Nanobody designs against LSm5

The binder covered a surface of the U6 snRNA-associated Sm-like protein LSm5 that was formed mostly by beta strands, with loops and a stretch of helix at its edges. It was a nanobody (VHH) of 115 residues, and it met this surface with its three CDR loops and part of its framework. All structures and outcomes described here came from computation, and no affinity was measured.

Target sequence: MASTQSNPSTLLPLELVDKCIGSRIWVIMKSDKEIVGTLTGFDDYVNMVLEDVTEIEYTSEGKRVTKMQQILLNGNHITMLVPGGEGPDV

Starting nanobody sequence: QVQLQESGGGLVQPGGSLRLSCAASGSIADINFLGWYRQPPGKQREWVATISSEGKANYADSVKGRFAISRDNAKNTVYLQMNDLKPEDTAVYYCNALDFDSSSWGQGTQVTVSS

Predicted complex (target, then binder):
């Protein structure tokens, strides 16, 4: 069950992630990578399981797009999460 | 890389229950995520439930409240308790183990729900 609305000033970070279970999420990495996928699991360290994944890597020669069925993202490498995000145009 | 073998599938009437088991060839205690997925007839594999190494479970909306995933690290086994089964739950159910360095899948067990 998705969480009901909470007061934004008291919303805990993991409550935001929990609301994204089963939904598309746009993940911005500390590196020059962005990931879009369906969030199907997470732990206390914000390690995340994504399904139906699109990875976009920005290089000096342009962007590189990779599709994957499943990925485990390391929470230590994440800068920002965008719930419901479609990611950049690819 | 751990090997996984599912069991406990079968034929059941609507409203019934089944418990699926997934035996691992080695320790599951430090595997980041264990999960259950299913492939209904003629459809793509879909996510059912995931459980973290700390025991946090997440469920697809279609099974929430009816299914429960659990892990028994001492027995190296993952379970899926399925209650109030419906015809749309008919599928081959797969166990998955996901770590940073590896991803393992079982061979599947058939669950058929029909009157």
């Amino acid at each position: 069950m998705a969480s009901t609305q909470s007061n934004p000033s008291t919303l805990l970070p993991l409550e935001l992630v929990d609301k994204c279970i089963g939904s598309r999420i746009w993940v911005i990495m500390k590196s020059d990578k962005e990931i879009v996928g369906t969030l199907t699991g997470f732990d206390d360290y914000v390690n995340m399981v994504l399904e139906d994944v699109t990875e976009i890597e920005y290089t000096s020669e342009g962007k590189r797009v990779t599709k994957m069925q499943q990925i485990l993202l390391n929470g230590n490498h994440i800068t920002m999460l965008v719930p419901g995000g479609e990611g950049p145009d690819v | 890389q751990v090997q996984l073998q599912e069991s406990g599938g079968g034929l059941v009437q609507p409203g019934g229950s089944l418990r699926l088991s997934c035996a691992a060839s080695g320790s599951i205690a430090d595997i980041n995520f264990l999960g259950w997925y299913r492939q209904p007839p003629g459809k793509q594999r879909e996510w059912v439930a995931t459980i973290s190494s700390e025991g946090k479970a997440n469920y697809a909306d279609s099974v929430k409240g009816r299914f429960a995933i659990s892990r028994d690290n001492a027995k190296n086994t993952v379970y899926l308790q399925m209650n109030d089964l419906k015809p749309e739950d008919t599928a081959v159910y797969y166990c998955n183990a996901l770590d940073f360095d590896s991803s393992s899948w079982g061979q599947g067990t058939q669950v058929t729900v029909s009157s």

Residues are numbered sequentially along each chain, without an antibody numbering scheme. In the starting model, the target's strands presented nonpolar Phe42, Val49 and Leu72 among polar residues such as Thr40, Asn47 and Gln70, with acidic Asp43 and Asp44 to one side. Each design made one substitution in the best design so far and was compared with it.

Design 1. Tyrosine was put in place of Leu98, a CDR3 residue of the binder that had packed against the target's Val49, Gln70 and Leu72. With this substitution, the predicted affinity for the target fell sharply. The variant had no reliable bound model, so its contacts could not be read. Leucine's compact, branched side chain probably suited the nonpolar surface of Val49 and Leu72, where a longer, rigid ring ending in a hydroxyl may not have fitted. Leu98 was kept.

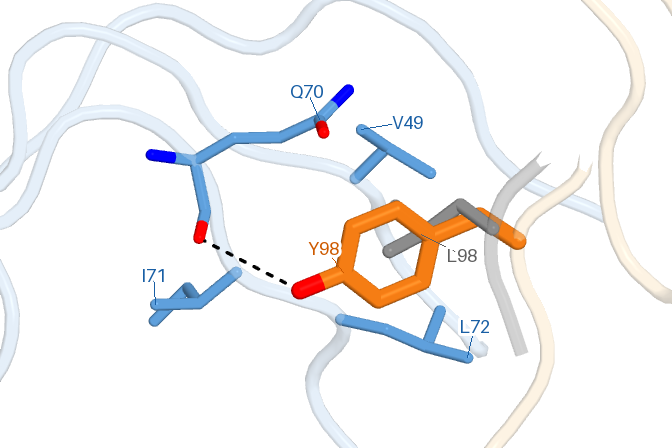
Tyrosine in place of Leu98 near the target's Val49, Gln70, Ile71 and Leu72, with the old side chain in gray, the new one in orange and target residues in blue. Throughout, dashed lines are the polar contacts of just the one model drawn; some don't hold up in repeat predictions, and the text doesn't count them.

Design 2. Arginine went in place of Phe33 in CDR1, whose ring had lain across the target's Gly41, Phe42, Asp43, Asn47, Val49 and Leu72. This variant was predicted to bind far less strongly than the best design so far. No dependable placement on the target emerged. Although Asp43 offered an opposite charge nearby, much of the site was nonpolar, and a flexible, charged side chain was probably a poor replacement for a flat ring there.

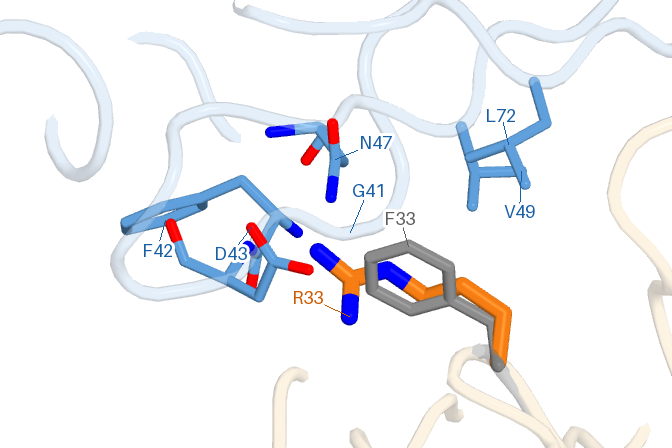
Arginine in place of Phe33, laid onto the earlier design's pose, with the target's Gly41, Phe42, Asp43, Asn47, Val49 and Leu72.

Design 3. Histidine was tried in place of Phe33, the binder's ring over the target strands bearing Gly41, Val49 and Leu72. The nanobody ended up a much weaker binder in the prediction, and the way it sat on the target was left uncertain. Histidine is flat and aromatic too, but it is smaller, and its nitrogens favor water or hydrogen-bond partners. A ring alone therefore seemed insufficient at this position.

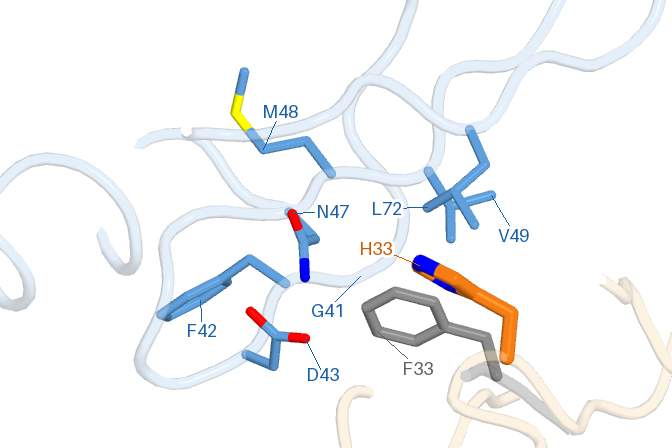
Histidine in place of Phe33, overlaid on the earlier design's pose, with target residues including Gly41, Phe42, Val49 and Leu72.

Design 4. Methionine was put in place of Phe100 in CDR3, which had rested against the target's Asn47, Leu72 and Asn74. The substitution left computed binding about as it was. Met100 still touched Leu72 and Asn74, though it no longer reached Asn47. A flexible, nonpolar chain could apparently do most of the ring's work at this partly polar spot. With no clear gain, Phe100 stayed.

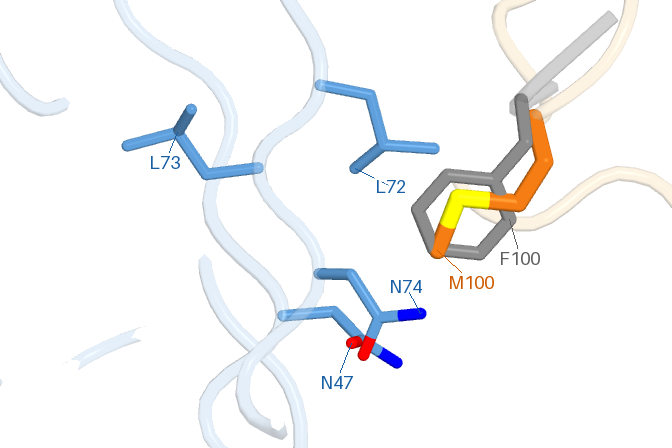
Methionine in place of Phe100, with the target's Asn47, Leu72, Leu73 and Asn74.

Design 5. Tryptophan went in place of Glu54 in CDR2, whose negative charge had sat close to the like charges of the target's Asp43 and Asp44. This did not appreciably move predicted binding. Trp54 removed the apparent repulsion and packed against the target's Tyr45, changes that might have been expected to help. The contacts did not explain the lack of benefit, although exposure to water could have muted both effects. Glu54 was retained.

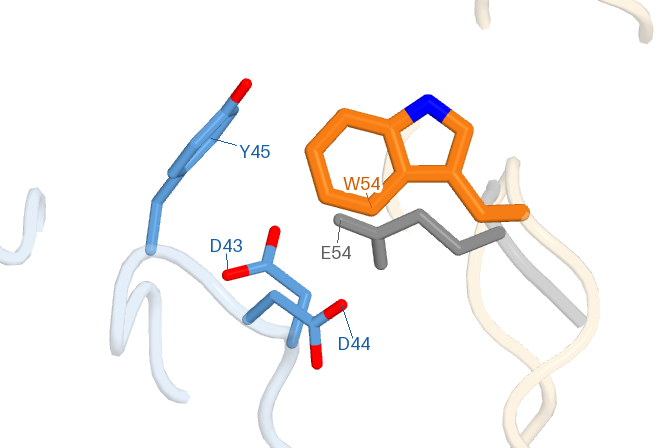
Tryptophan in place of Glu54, with the target's Asp43, Asp44 and Tyr45.

Design 6. Threonine was put in place of Phe33, which had covered the target from Phe42 and Asp43 across to Val49 and Leu72. The substitution seemed to diminish the modelled affinity greatly, and the complex could not be modelled with confidence. Threonine is short and carries a hydroxyl, so it probably left much of this surface uncovered while bringing a polar group to it.

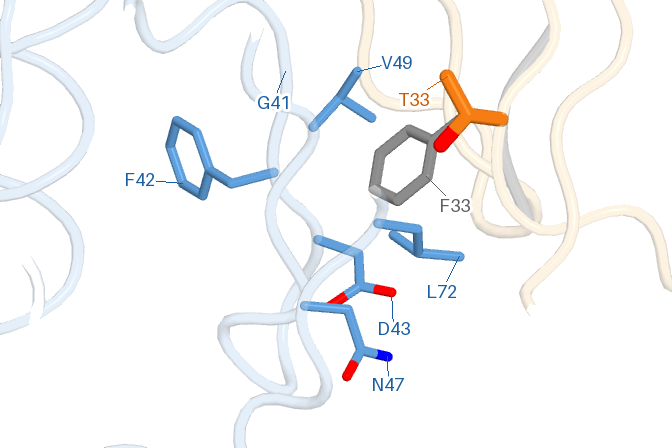
Threonine in place of Phe33, set on the earlier design's pose, with the target's Gly41, Phe42, Asp43, Asn47, Val49 and Leu72.

Design 7. Glutamate was tried in place of Leu98, the CDR3 side chain that had lain against the target's Val49, Gln70 and Leu72. With glutamate there, the expected affinity dropped steeply, and no trustworthy binding arrangement was found. Burying a carboxylate against nonpolar side chains costs it its surrounding water, which may have been the difficulty. Taken with the tyrosine variant, this suggested that the position needed a nonpolar side chain of moderate size.

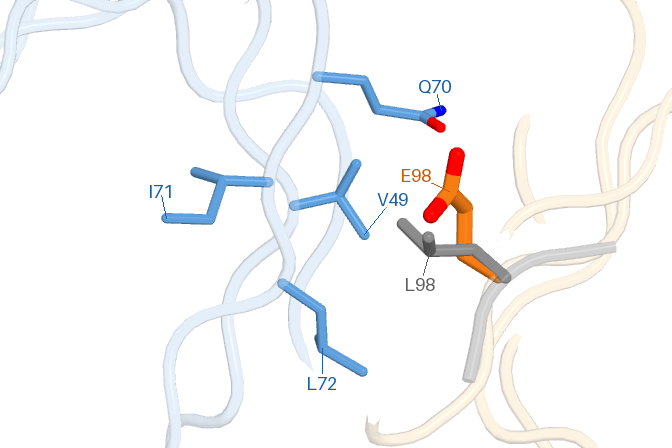
Glutamate in place of Leu98, laid onto the earlier design's pose, with the target's Val49, Gln70, Ile71 and Leu72.

Design 8. Leucine went in place of Phe33, whose contacts had included the target's Gly41, Phe42, Val49 and Leu72. The variant was computed to bind much less strongly than the best design so far, and it had no well-defined position on the target. Since leucine is nonpolar, unwanted polarity could not account for every loss at this site. Phenylalanine's broad, flat shape probably mattered as well, since glycine has no side chain and lets a ring lie close to the strand.

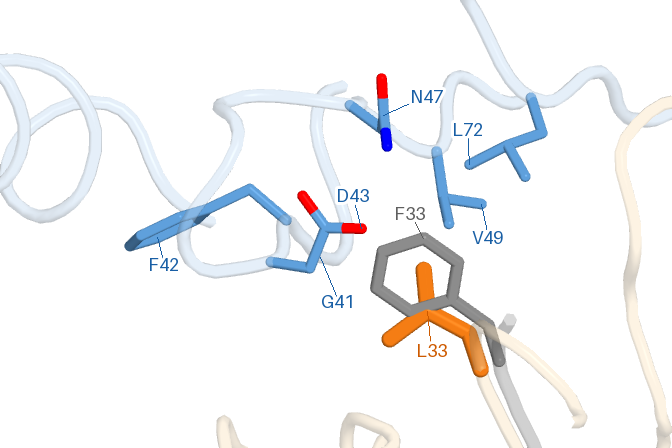
Leucine in place of Phe33, with the target's Gly41, Phe42, Asp43, Asn47, Val49 and Leu72.

Design 9. Asparagine was put in place of Ser103 in CDR3, which had made a hydrogen bond to the target's Gln70. The nanobody came out a stronger binder in the prediction. Asn103 kept a hydrogen bond to Gln70, and the binder's Phe100 gained contact with the target's Leu73. The longer side chain, whose amide can both donate and accept hydrogen bonds, may have met the glutamine at a better angle or let the loop settle differently. This became the best design so far, and Asn103 was carried forward.

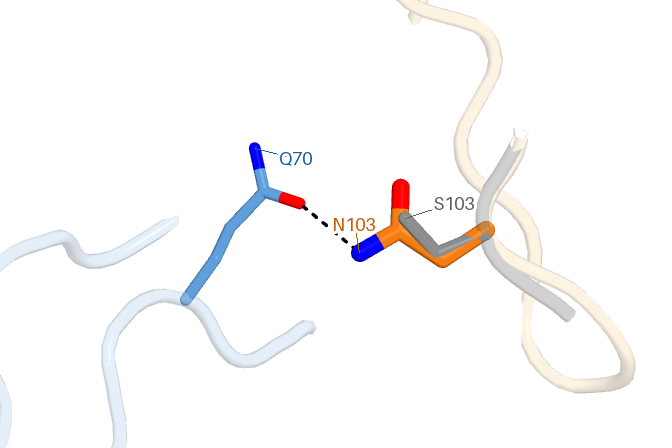
Asparagine in place of Ser103, with the target's Gln70.

Design 10. Valine was tried in place of Phe33, the CDR1 ring that had spanned the target's Gly41, Phe42, Asp43, Asn47, Val49 and Leu72. The substitution reduced predicted binding by a large margin. Of those partners Val33 touched only Val49, the nanobody shifted on the target, and its Phe100 lost contact with Leu73. Valine was presumably too short to bridge the strands. This fitted the other substitutions here, none of which had offered a large, flat and nonpolar face.

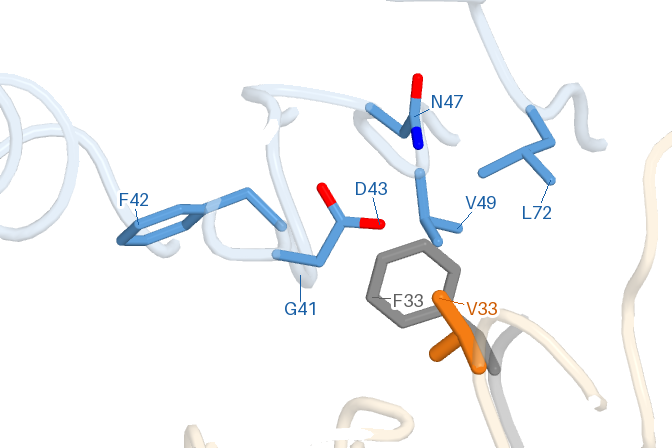
Valine in place of Phe33, with the target's Gly41, Phe42, Asp43, Asn47, Val49 and Leu72.

Design 11. Arginine went in place of Lys56 in CDR2, which had packed against the target's Phe42 and formed a salt bridge with Asp18 on the helix. This improved modelled binding to the target. Arg56 stayed against Phe42 but made its salt bridge with Asp44 instead, and the binder's Ser52 came into contact with the target's Asp43. Arginine's longer reach and broad, charged tip probably helped to hold CDR2 against the acidic patch. The design, now carrying Asn103 and Arg56, became the best so far.

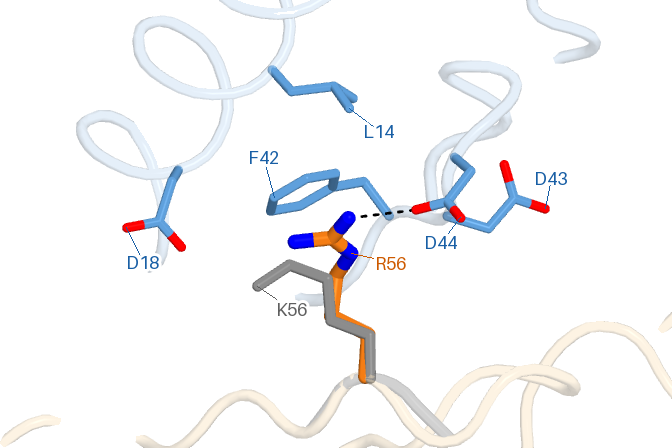
Arginine in place of Lys56, with the target's Leu14, Asp18, Phe42, Asp43 and Asp44.

Design 12. Proline was put in place of Thr50 in CDR2, which had hydrogen-bonded to the backbone of the target's Thr40 and packed against Gly41. The substitution seemed to diminish the predicted affinity. Pro50 touched Thr40 without a hydrogen bond, and contacts were lost between the binder's Phe33 and the target's Asn47, between Tyr37 and Glu51 (their packing), and between Trp47 and Ile21. Proline cannot donate a hydrogen bond and restricts the backbone, so it may have both removed an anchor and disturbed nearby packing. Thr50 was kept.

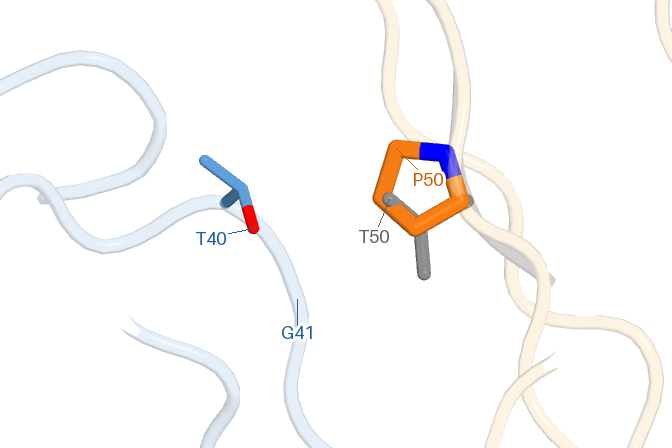
Proline in place of Thr50, with the target's Thr40 and Gly41.

Design 13. Phenylalanine went in place of Arg56, which had lain against the target's Phe42 and paired with Asp44. With this substitution, the computed affinity fell. Phe56 touched Asp44 but could form no salt bridge, and it did not pack against Phe42. The binder's Glu54 also lost the packing and the hydrogen bond to the backbone of Asp44 that it had in the best design so far. Lysine and arginine had each found an aspartate, which suggested that a long, positive side chain suited this site better than a neutral ring. Arg56 stayed.

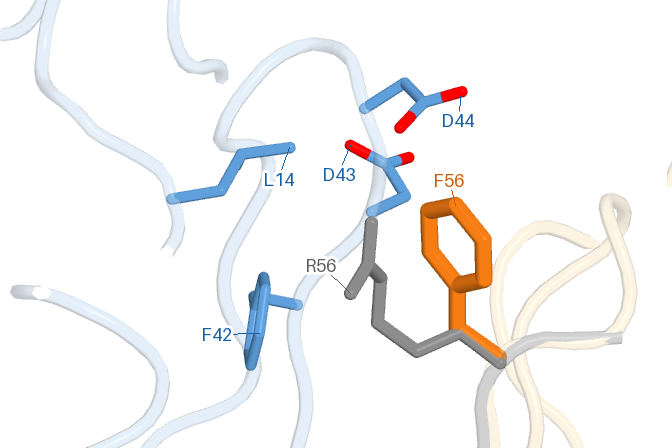
Phenylalanine in place of Arg56, with the target's Leu14, Phe42, Asp43 and Asp44.

Design 14. Asparagine was tried in place of Asp99 in CDR3, which had only grazed the target's Leu72. The variant was predicted to bind about as strongly as the best design so far. Asn99 was just as marginal a contact, which probably explained why removing the charge mattered so little. The binder's Phe100 lost its contact with the target's Leu73 at no evident cost, so that contact alone was unlikely to explain the earlier gain with Asn103. Asp99 was retained.

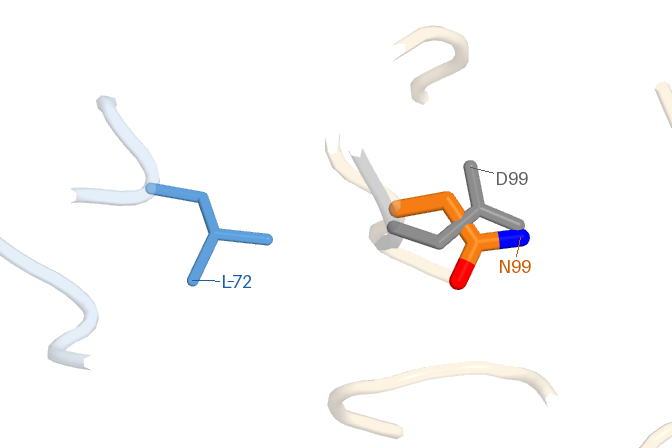
Asparagine in place of Asp99, with the target's Leu72.

Design 15. Leucine was put in place of Ser52 in CDR2, which had packed against the target's Asp43. The nanobody ended up a weaker binder by prediction. Leu52 still touched Asp43, and the binder's Arg56 gained a hydrogen bond to the backbone of Phe42. However, the binder's Asn32, Trp47 and Thr50 lost their packing against the target's Leu72, Ile21 and Gly41, respectively. A bulkier, nonpolar side chain beside the aspartate may have nudged the nanobody out of its close fit. Ser52 was kept.

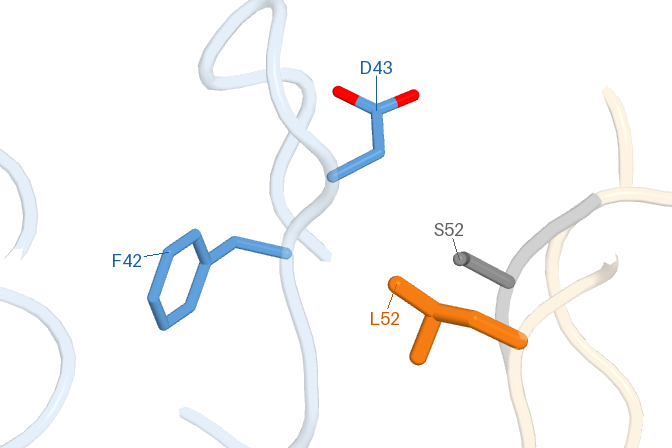
Leucine in place of Ser52, with the target's Phe42 and Asp43.

Design 16. Lysine went in place of Glu54, which had sat near the negative charges of the target's Asp43 and Asp44 while packing against Asp44 and hydrogen-bonding to its backbone. Reversing the charge left predicted binding essentially unchanged. Lys54 made no lasting contact with the target, despite the aspartates nearby. Relief from repulsion may have offset the lost contacts, but the similar result with tryptophan suggested more simply that this position contributed little. Glu54 stayed.

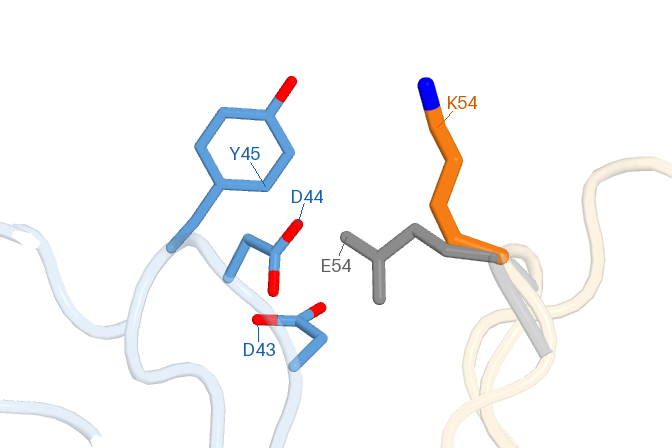
Lysine in place of Glu54, with the target's Asp43, Asp44 and Tyr45.

The best design overall was design 11, with asparagine in place of Ser103 and arginine in place of Lys56. It was predicted to bind far better than the starting nanobody, and its interface was modelled with confidence.

Final nanobody sequence: QVQLQESGGGLVQPGGSLRLSCAASGSIADINFLGWYRQPPGKQREWVATISSEGRANYADSVKGRFAISRDNAKNTVYLQMNDLKPEDTAVYYCNALDFDSNSWGQGTQVTVSS

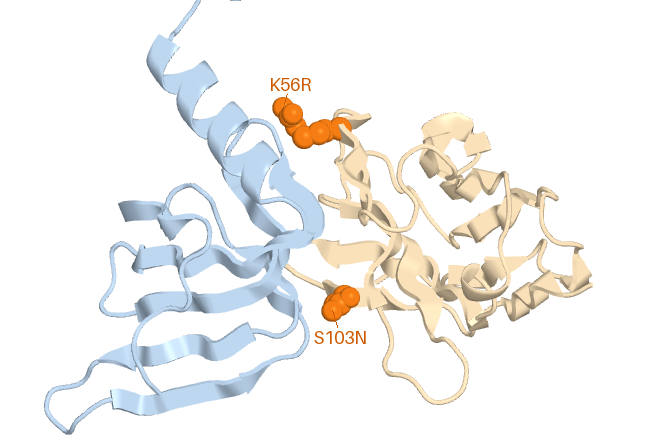
The whole final complex, with the target in pale blue, the binder in pale orange and the side chains that differ from the start as orange spheres.

Against this target, the predictions favored a core of well-fitted nonpolar side chains. The binder's position 33 needed phenylalanine's broad ring over the target's Gly41, Phe42, Val49 and Leu72, and position 98 needed leucine's compact shape against Val49 and Leu72. Every replacement tried at either position brought a large predicted loss. Position 100 was more forgiving and accepted methionine as well as phenylalanine.

Around that core, the models favored specific polar partners: asparagine at 103 for the target's Gln70, arginine at 56 for Phe42 and Asp44, threonine at 50 for the backbone of Thr40, and a small serine at 52 beside Asp43. The binder's Asn32, Tyr37, Trp47, Asn58 and Asn96 also made contacts but were never varied, while the substitutions at 54 and 99 made little difference. The predictions argued against charge, polarity or a changed shape at 33 and 98, proline at 50, added bulk at 52 and a neutral ring at 56.